The target is a lipocalin-like protein from Flavobacteriaceae.

Target sequence: MKKFILFFAISLTILSCNSDDDAISNETTVVGSWKLIEVYLDPGDGSGDFEPVTSEKIVEFRANGSVLSNGSICQPSPAIGESTSGTYSTEELIIVSEDCVDTELDIQYRLDGNNLILNYPCIEACSEKYVRL

Starting antibody Fv, with heavy and light chains each numbered sequentially: VH: DVQLQESGPSLVKPSQTLSLTCSVTGDSVTSGFWSWIRKFPGNRLEYMGYVNKKGSAYYNPSLKSRISITRDTSKNQYYLDLNSVTTEDTATYYCANLRKGYWGQGTLVTVSA VL: DIVLTQSPATLSVTPGNSVSLSCRASQSVDIRLHWYQQKSHESPRLLIKAASVRESGIPSRFSGSGSGTDFTLSINSVETEDFGMYFCQQKYNLPLTFGGGTKLEIK

Predicted complex (target, then binder):
């Protein structure tokens, strides 16, 4: 009995690996829930640093482009209780929210290793660092 | 189908107050940031300020407190008042929502004796 | 205030050729630099946001590049409808500021 080996099935799997996985992976990389672990505030003298905080503040990036939090996405704060929401852009790396009423400037986000960094439009540098849940 | 339309005088005398209205249709002035921008002769653009969804305003420091931006939510309008104008305030004035990409067509205001 | 300096002030080009317009910021604005087109008697039209992201409906012959202080708007194969004024605008700090503009005109 001779075994027949079909070579054409293997080539189809290679083509699927070159498709939209990288683009979907970028969106799903920020997608998820993030817990606040550190806050960066500069008191005005250039001495700012990330400092640990104990907080239950969570920011959720959804695949549909929405961002939700049980705290503020408008300023660096460990406080929770007043929920905020907005949208995000993977091209501009920003969060936009109608709950943020004090400035026309956008909140910037980036991934830094296993952390999410939110940079707020402050006169001095002010940021939050999150870990994935 | 959002439209912004500037209205007001085309001629204002020096030392008077320039007052303009932006009428907004298709969106609410309580949603987002509603700005005034002007373009001088010679094509220089100046961002003048905005009113936010709470009715609070930001003003460009260059206008030295001569400016007021206010709104009327019942009319869905917002306003520019520029006090003590001089001929250097001659410009085309635009109302805009920069975040949403809305611009009015602009209105030329000439400040002249 | 962040000063944006555009060059050249005027750029004459034959349709079909490619051009580059420069915008330089007095301090870093990261990628918070936008490009507007304004044709005669029209309102400004957003072309490029965040240095390199084309606004919806903008032809692919327009592209933007740069970060920090040095930015470029490129128009590949200029068309007759492209003549007019081009402004850069920063959204890094208030007040928002615009460049002095580049006039693109037919050679």
């Amino acid at each position: 009995m001779k075994k027949f080996i079909l070579f054409f099935a293997i080539s189809l799997t290679i083509l699927s690996c070159n498709s939209d996985d990288d683009a979907i992976s970028n969106e799903t990389t920020v997608v998820g829930s993030w817990k606040l672990i550190e806050v960066y505030l500069d008191p005005g003298d250039g001495s700012g640093d990330f400092e640990p905080v104990t907080s239950e503040k969570i920011v959720e990036f959804r695949a549909n482009g929405s961002v939700l939090s049980n705290g503020s996405i408008c300023q660096p704060s460990p406080a929770i209780g007043e929920s905020t929401s907005g949208t995000y852009s993977t091209e501009e790396l920003i969060i936009v929210s109608e709950d943020c009423v004090d400035t026309e400037l956008d909140i910037q986000y980036r991934l830094d290793g296993n952390n999410l960094i939110l940079n707020y439009p402050c006169i001095e540098a002010c940021s939050e660092k999150y870990v994935r849940l | 189908d959002v439209q912004l339309q500037e209205s007001g005088p085309s001629l204002v005398k020096p030392s008077q107050t320039l007052s303009l209205t932006c009428s907004v249709t298709g969106d609410s002035v309580t949603s987002g940031f509603w700005s005034w921008i002007r373009k001088f002769p010679g094509n220089r653009l100046e961002y003048m300020g905005y009113v936010n969804k709470k009715g609070s305003a930001y003003y460009n420091p260059s206008l030295k407190s001569r400016i007021s931006i206010t709104r009327d939510t019942s009319k869905n309008q917002y306003y520019l008042d520029l006090n003590s104008v001089t001929t250097e305030d001659t410009a085309t004035y635009y109302c805009a929502n920069l975040r949403k990409g809305y611009w009015g067509q602009g209105t030329l205001v000439t400040v002249s004796a | 205030d962040i000063v944006l300096t555009q060059s050249p002030a005027t750029l004459s080009v034959t349709p079909g050729n490619s051009v580059s317009l420069s915008c330089r910021a007095s301090q870093s604005v990261d990628i918070r630099l936008h490009w507007y087109q304004q044709k005669s008697h029209e309102s400004p039209r957003l072309l490029i946001k965040a240095a390199s992201v084309r606004e919806s409906g903008i032809p692919s012959r327009f592209s933007g590049s740069g970060s920090g202080t040095d930015f470029t708007l490129s128009i590949n194969s200029v068309e007759t409808e492209d003549f007019g004024m081009y402004f850069c605008q920063q959204k890094y700090n208030l007040p928002l500021t615009f460049g002095g503009g580049t006039k693109l005109e037919i050679k």

All structures and outcomes are computed rather than measured, with the effect of each change inferred from how a model rates the predicted interface.

The first mutant combines heavy K53R with light K91Q and underperforms the starting design by a wide margin in silico. Originally, heavy K53 in CDR-H2 lies against target E98 and V101 and hydrogen-bonds to the E98 backbone, while light K91 in CDR-L3 touches target E104 and forms a salt bridge with D106. The mutant cannot be placed reliably on the target. Arginine keeps the positive charge but is bulkier, and glutamine removes a charge beside an acidic loop, so either could be responsible. The starting design remains the baseline.

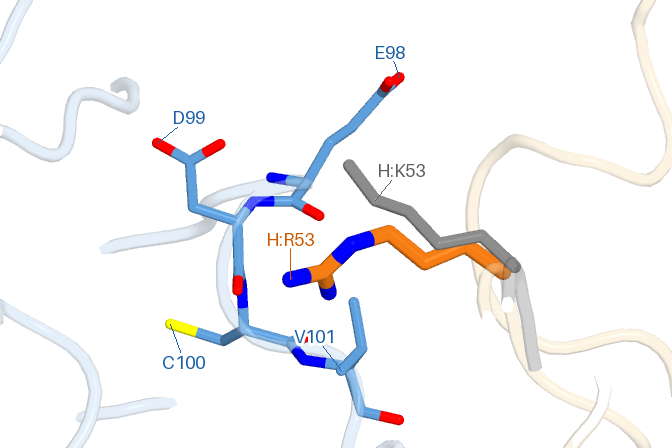
Heavy K53R laid onto the earlier pose near target E98 and V101, with the old side chain gray, the new one orange and target residues blue. These views use one predicted model apiece and draw its polar contacts as dashes; the discussion ignores those that don't recur across predictions.

Heavy R99T with light L94Q gives a large predicted loss. In the baseline, heavy R99 in CDR-H3 rests on target V96, hydrogen-bonds to the E104 backbone and pairs with the carboxylate of D106. Light L94 in CDR-L3 makes a hydrophobic contact with target L105. Threonine lacks the reach and charge of arginine, and glutamine is a polar partner for a leucine, but the mutant has no dependable pose in which to distinguish these effects. Neither change is kept.

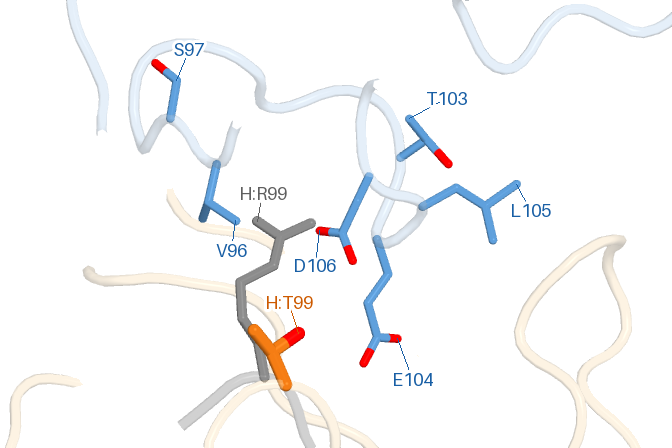
Heavy R99T laid onto the earlier pose, with target V96, E104 and D106.

Light R32Q, in CDR-L1, is predicted to strengthen binding. Like the arginine, the glutamine hydrogen-bonds to the backbone of target E92 and lies against Q108, which suggests that these contacts need no positive charge. The differences appear across the interface. Heavy Y50 gains a hydrogen bond to target T103, heavy N52 moves its backbone partner from target V101 to D102, and heavy K53 and R99 stop packing against target E98 and V96, respectively. The smaller side chain may let the antibody settle differently. This mutant becomes the baseline.

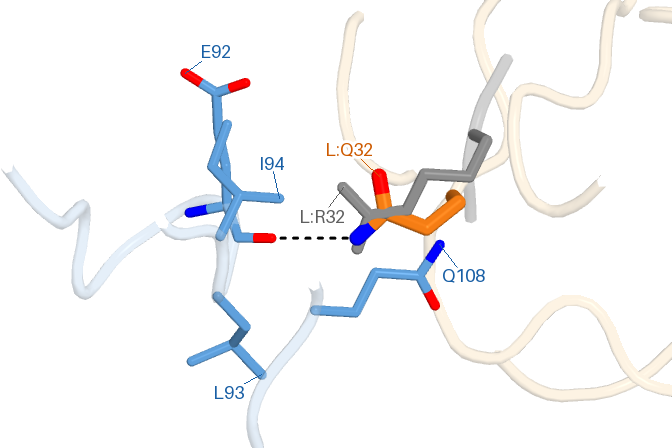
Light R32Q beside target E92, I94 and Q108.

Light K49N is expected to reduce affinity sharply. Although it is a framework residue, light K49 lies against target E92 and forms a salt bridge with it. With the shorter, neutral asparagine, no credible complex emerges. Because this is the only change, the result points to the lysine's charge and reach as important at this acidic site, and K49 stays.

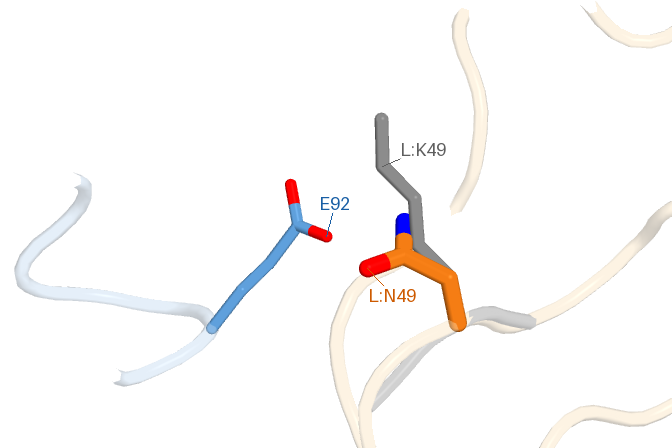
Light K49N laid onto the earlier pose, next to target E92.

The mutant carrying heavy Y50R and heavy R99Y strongly underperforms in silico. Heavy Y50, in CDR-H2, hydrogen-bonds to target T103 and to the backbone of D102 and E104, and covers T103 and E104. Arginine trades this network for contact and a salt bridge with E104 alone. At heavy 99, tyrosine keeps the hydrogen bond to the target E104 backbone and touches L105, but gives up the salt bridge to D106. Heavy F33 also loses contact with target V101 and D102. The new charge pair apparently cannot offset the looser fit along the loop, and the baseline is unchanged.

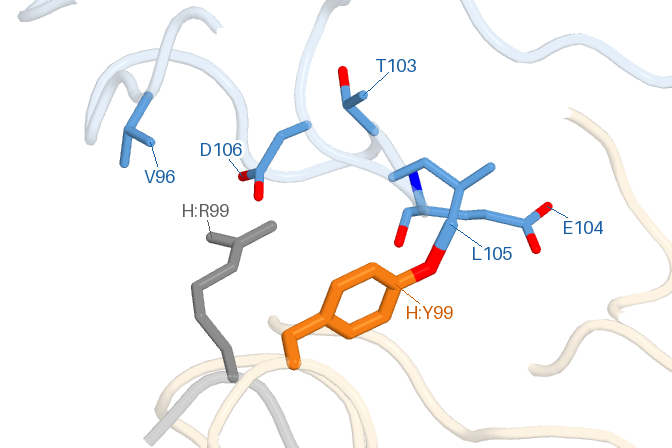
Heavy R99Y among target E104, L105 and D106.

A large predicted loss follows light K91H with light Y92G. In the current baseline these CDR-L3 neighbors rest on target L105 and Q108, respectively, and the mutant's binding mode is uncertain. Histidine is shorter than lysine and mostly neutral, while glycine removes a side chain and loosens the backbone. Both mutants that replace light K91 fare poorly, though each carries a second change. The pair is discarded.

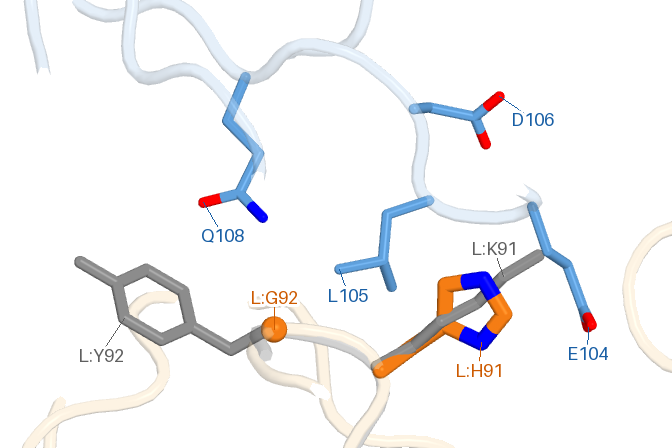
Light K91H and Y92G laid onto the earlier pose, with target E104, L105, D106 and Q108.

Heavy N52L together with light I31L is predicted to weaken binding greatly. Heavy N52 in CDR-H2 touches target D102 and hydrogen-bonds to its backbone, and light I31 in CDR-L1 sits against target E92 and L93. The model finds no convincing arrangement for the mutant. A leucine side chain cannot make the asparagine's hydrogen bond, which is a plausible cause, but the altered branching at light 31 may also matter. Both original residues stay.

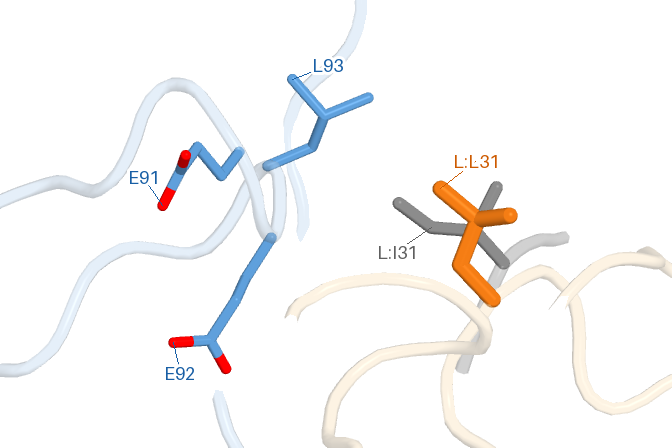
Light I31L near target E91, E92 and L93.

Heavy S35T with light L96I outperforms the baseline in silico. At heavy 35, in CDR-H1, threonine preserves the serine's hydrogen bond to target E104. In CDR-L3, light L96 only grazes target E104 and L105, whereas isoleucine packs against L105. Heavy R99 also gains hydrogen bonds to the backbone of target T103 and L105, and the light K91 backbone gains one to target Q108. The two beta-branched side chains may seat the target loop more snugly, although their contributions cannot be separated. Both enter the baseline.

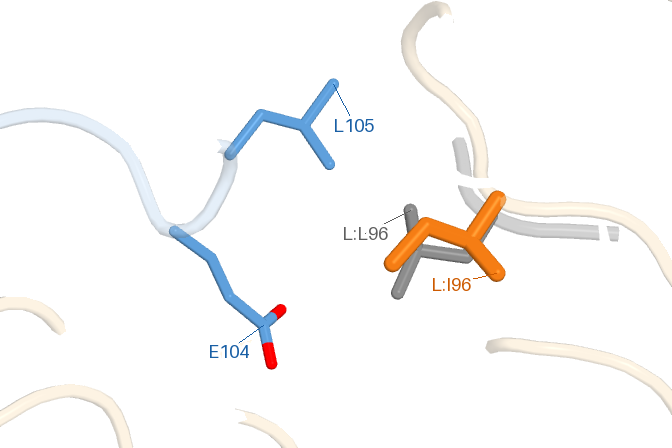
Light L96I beside target E104 and L105.

Combining heavy K53L and light A50N is expected to reduce affinity substantially. Heavy K53 now forms a salt bridge with target E98, and both touches V101 and shares a backbone hydrogen bond with it. Leucine retains only the packing against V101. In CDR-L2, asparagine contacts target E92 as alanine does, adding bulk without a new hydrogen bond. Heavy Y50 also loses its hold on target T103. The cost could arise at either position, and neither change is carried forward.

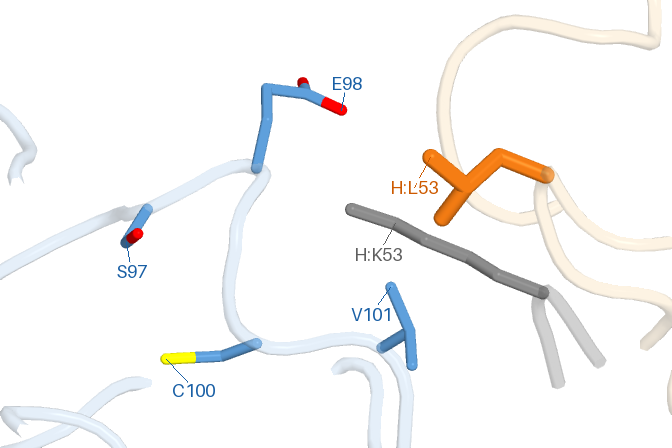
Heavy K53L near target E98 and V101.

Heavy R99N with light D30Q leaves predicted binding essentially unchanged. Asparagine at heavy 99 keeps the hydrogen bond to the target E104 backbone, but loses those to T103 and L105 along with the salt bridge to D106. In CDR-L1, the salt bridge between light D30 and target R110 becomes a simple contact. The contacts do not explain why so much can be given up at no apparent cost. The result does suggest that losing the heavy R99 salt bridge is not enough to account for the earlier losses with threonine and tyrosine. The baseline is retained.

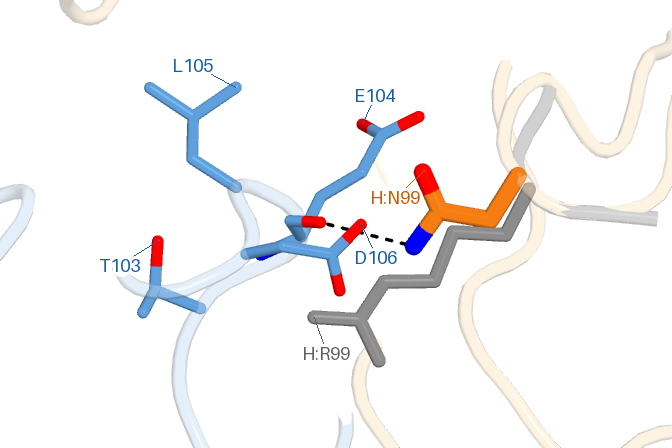
Heavy R99N with target T103, E104, L105 and D106.

Heavy K53P with light Y92N yields a predicted gain. Proline stays against target V101 but gives up the lysine's salt bridge to E98 and its backbone hydrogen bond. Light Y92 lies on target Q108 and bonds to it through its own backbone, whereas asparagine bonds to Q108 through its side chain. Heavy N52 regains its hydrogen bond to the target V101 backbone and heavy R99 returns to V96, while the bonds from heavy T35 to target E104 and heavy Y50 to target T103 disappear. Proline may stiffen CDR-H2, and the amide may suit Q108, but neither is tested alone. The E98 salt bridge appears dispensable, so its loss is unlikely to explain the heavy K53L mutant by itself. This pair joins the baseline.

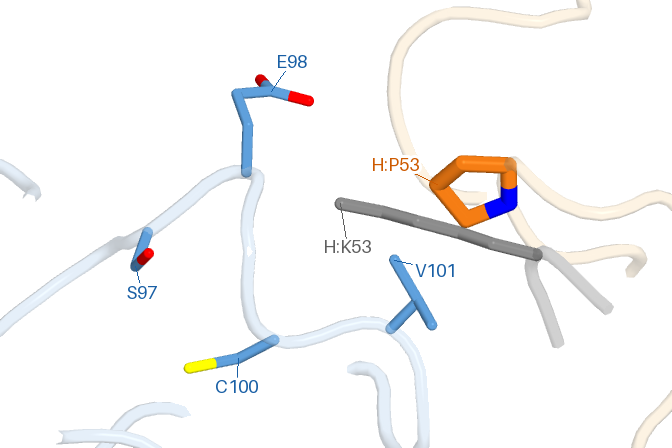
Heavy K53P beside target E98, C100 and V101.

Heavy F33M, in CDR-H1, underperforms in silico. Methionine touches the same target residues as phenylalanine, V101, T103 and E104, and light K91 and I96 even gain contact with E104. The contacts alone therefore do not explain the loss. A flat, rigid ring may support this stretch of loop better than a flexible chain does. Heavy F33 is kept.

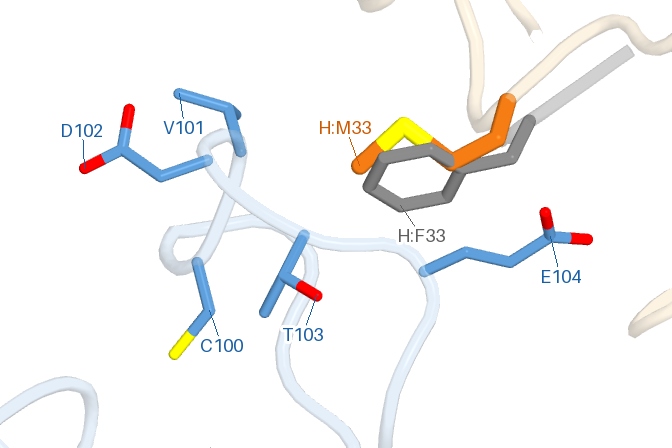
Heavy F33M against target V101, T103 and E104.

Heavy K54L with light Q32Y is predicted to weaken binding severely. In the baseline, heavy K54 in CDR-H2 rests on target V101 and light Q32 on target Q108. The mutant's position on the target is unresolved. Tyrosine may crowd a site where glutamine already outperforms the larger arginine, and leucine removes a positive charge near an acidic loop. Neither explanation can be isolated, and both changes are dropped.

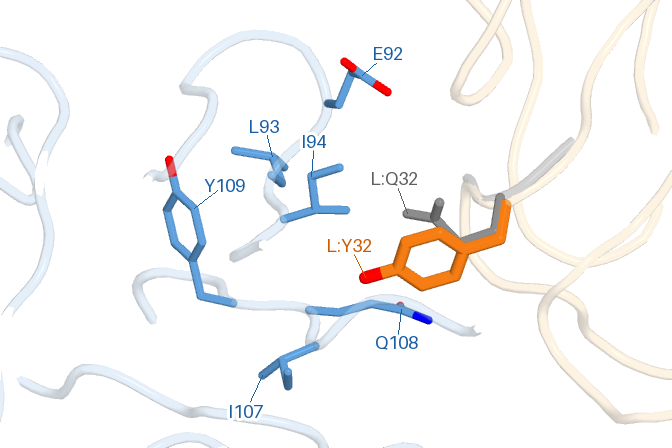
Light Q32Y laid onto the earlier pose, near target E92, I94 and Q108.

For heavy F33L with heavy Y50W, the outcome is a predicted loss. Leucine maintains the contacts with target V101, T103 and E104, though without an aromatic ring. Tryptophan spreads over target D102, T103 and E104, but lacks the tyrosine's hydrogen bond to the D102 backbone. Heavy T35 recovers its bond to target E104, yet this does not compensate. The result is consistent with a preference for the ring at heavy 33, the hydroxyl at heavy 50, or both, and the baseline stands.

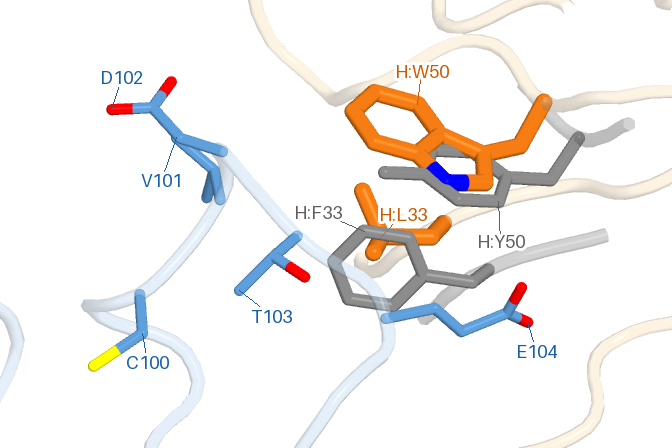
Heavy F33L and Y50W along target V101 to E104.

Heavy F33L with light A50V falls far below the baseline in silico. Leucine again covers target V101, T103 and E104, and here also reaches D102. Valine touches target E92 just as alanine does. Elsewhere, heavy N52 and K54 lose their contacts with target V101, and heavy R99 leaves V96. The loss is larger than in the other heavy F33L mutant, and both mutants that enlarge light A50 fare very poorly, which suggests limited room beside target E92. Neither change is adopted.

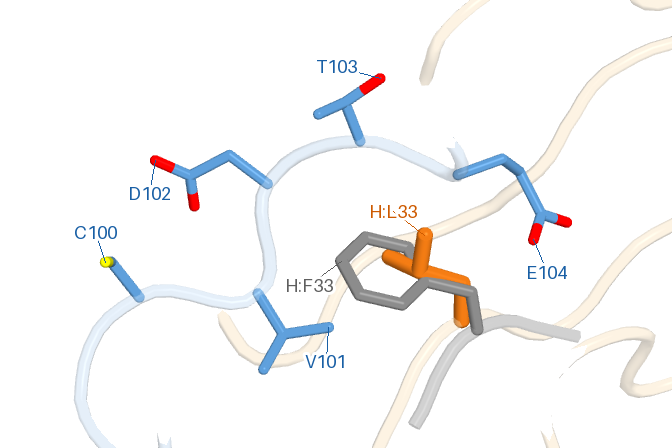
Heavy F33L with target V101, D102, T103 and E104.

The best design overall carries heavy S35T and K53P and light R32Q, Y92N and L96I. It far outperforms the starting design in silico, and its interface is predicted with confidence.

Final sequence: VH: DVQLQESGPSLVKPSQTLSLTCSVTGDSVTSGFWTWIRKFPGNRLEYMGYVNPKGSAYYNPSLKSRISITRDTSKNQYYLDLNSVTTEDTATYYCANLRKGYWGQGTLVTVSA VL: DIVLTQSPATLSVTPGNSVSLSCRASQSVDIQLHWYQQKSHESPRLLIKAASVRESGIPSRFSGSGSGTDFTLSINSVETEDFGMYFCQQKNNLPITFGGGTKLEIK

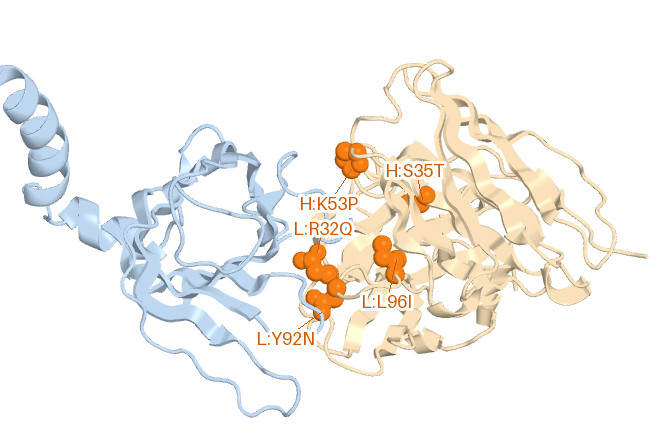
The final complex, with the target pale blue, the antibody pale orange and side chains that differ from the start as orange spheres.

The predictions favor an antibody that follows the target's acidic loop from V101 to D106 while also holding E92 and Q108. Along the loop, they favor an aromatic ring at heavy 33 and hydrogen-bonding side chains at heavy Y47, Y50 and N52, directed at target E104 and the nearby backbone. Target V101 is met by heavy P53 and K54, and target L105 by the aliphatic light L94 and I96. Heavy R99 and light K91 pair with target D106, although asparagine is tolerated at heavy 99 in one combination. At target E92, the predictions favor a long positive side chain at light 49 with a small residue at light 50, and at target Q108, neutral amides at light 32 and 92.

The clearest changes to avoid, each tested alone, are light K49N and heavy F33M. Evidence from paired changes also argues against enlarging light A50, placing a bulky ring at light 32, replacing light K91, or removing the hydrogen-bonding groups of heavy Y50 and N52. Extra salt bridges to this acidic surface are not reliably rewarded, and the predicted gains come from mutants that keep the main contacts while adjusting side-chain size and shape.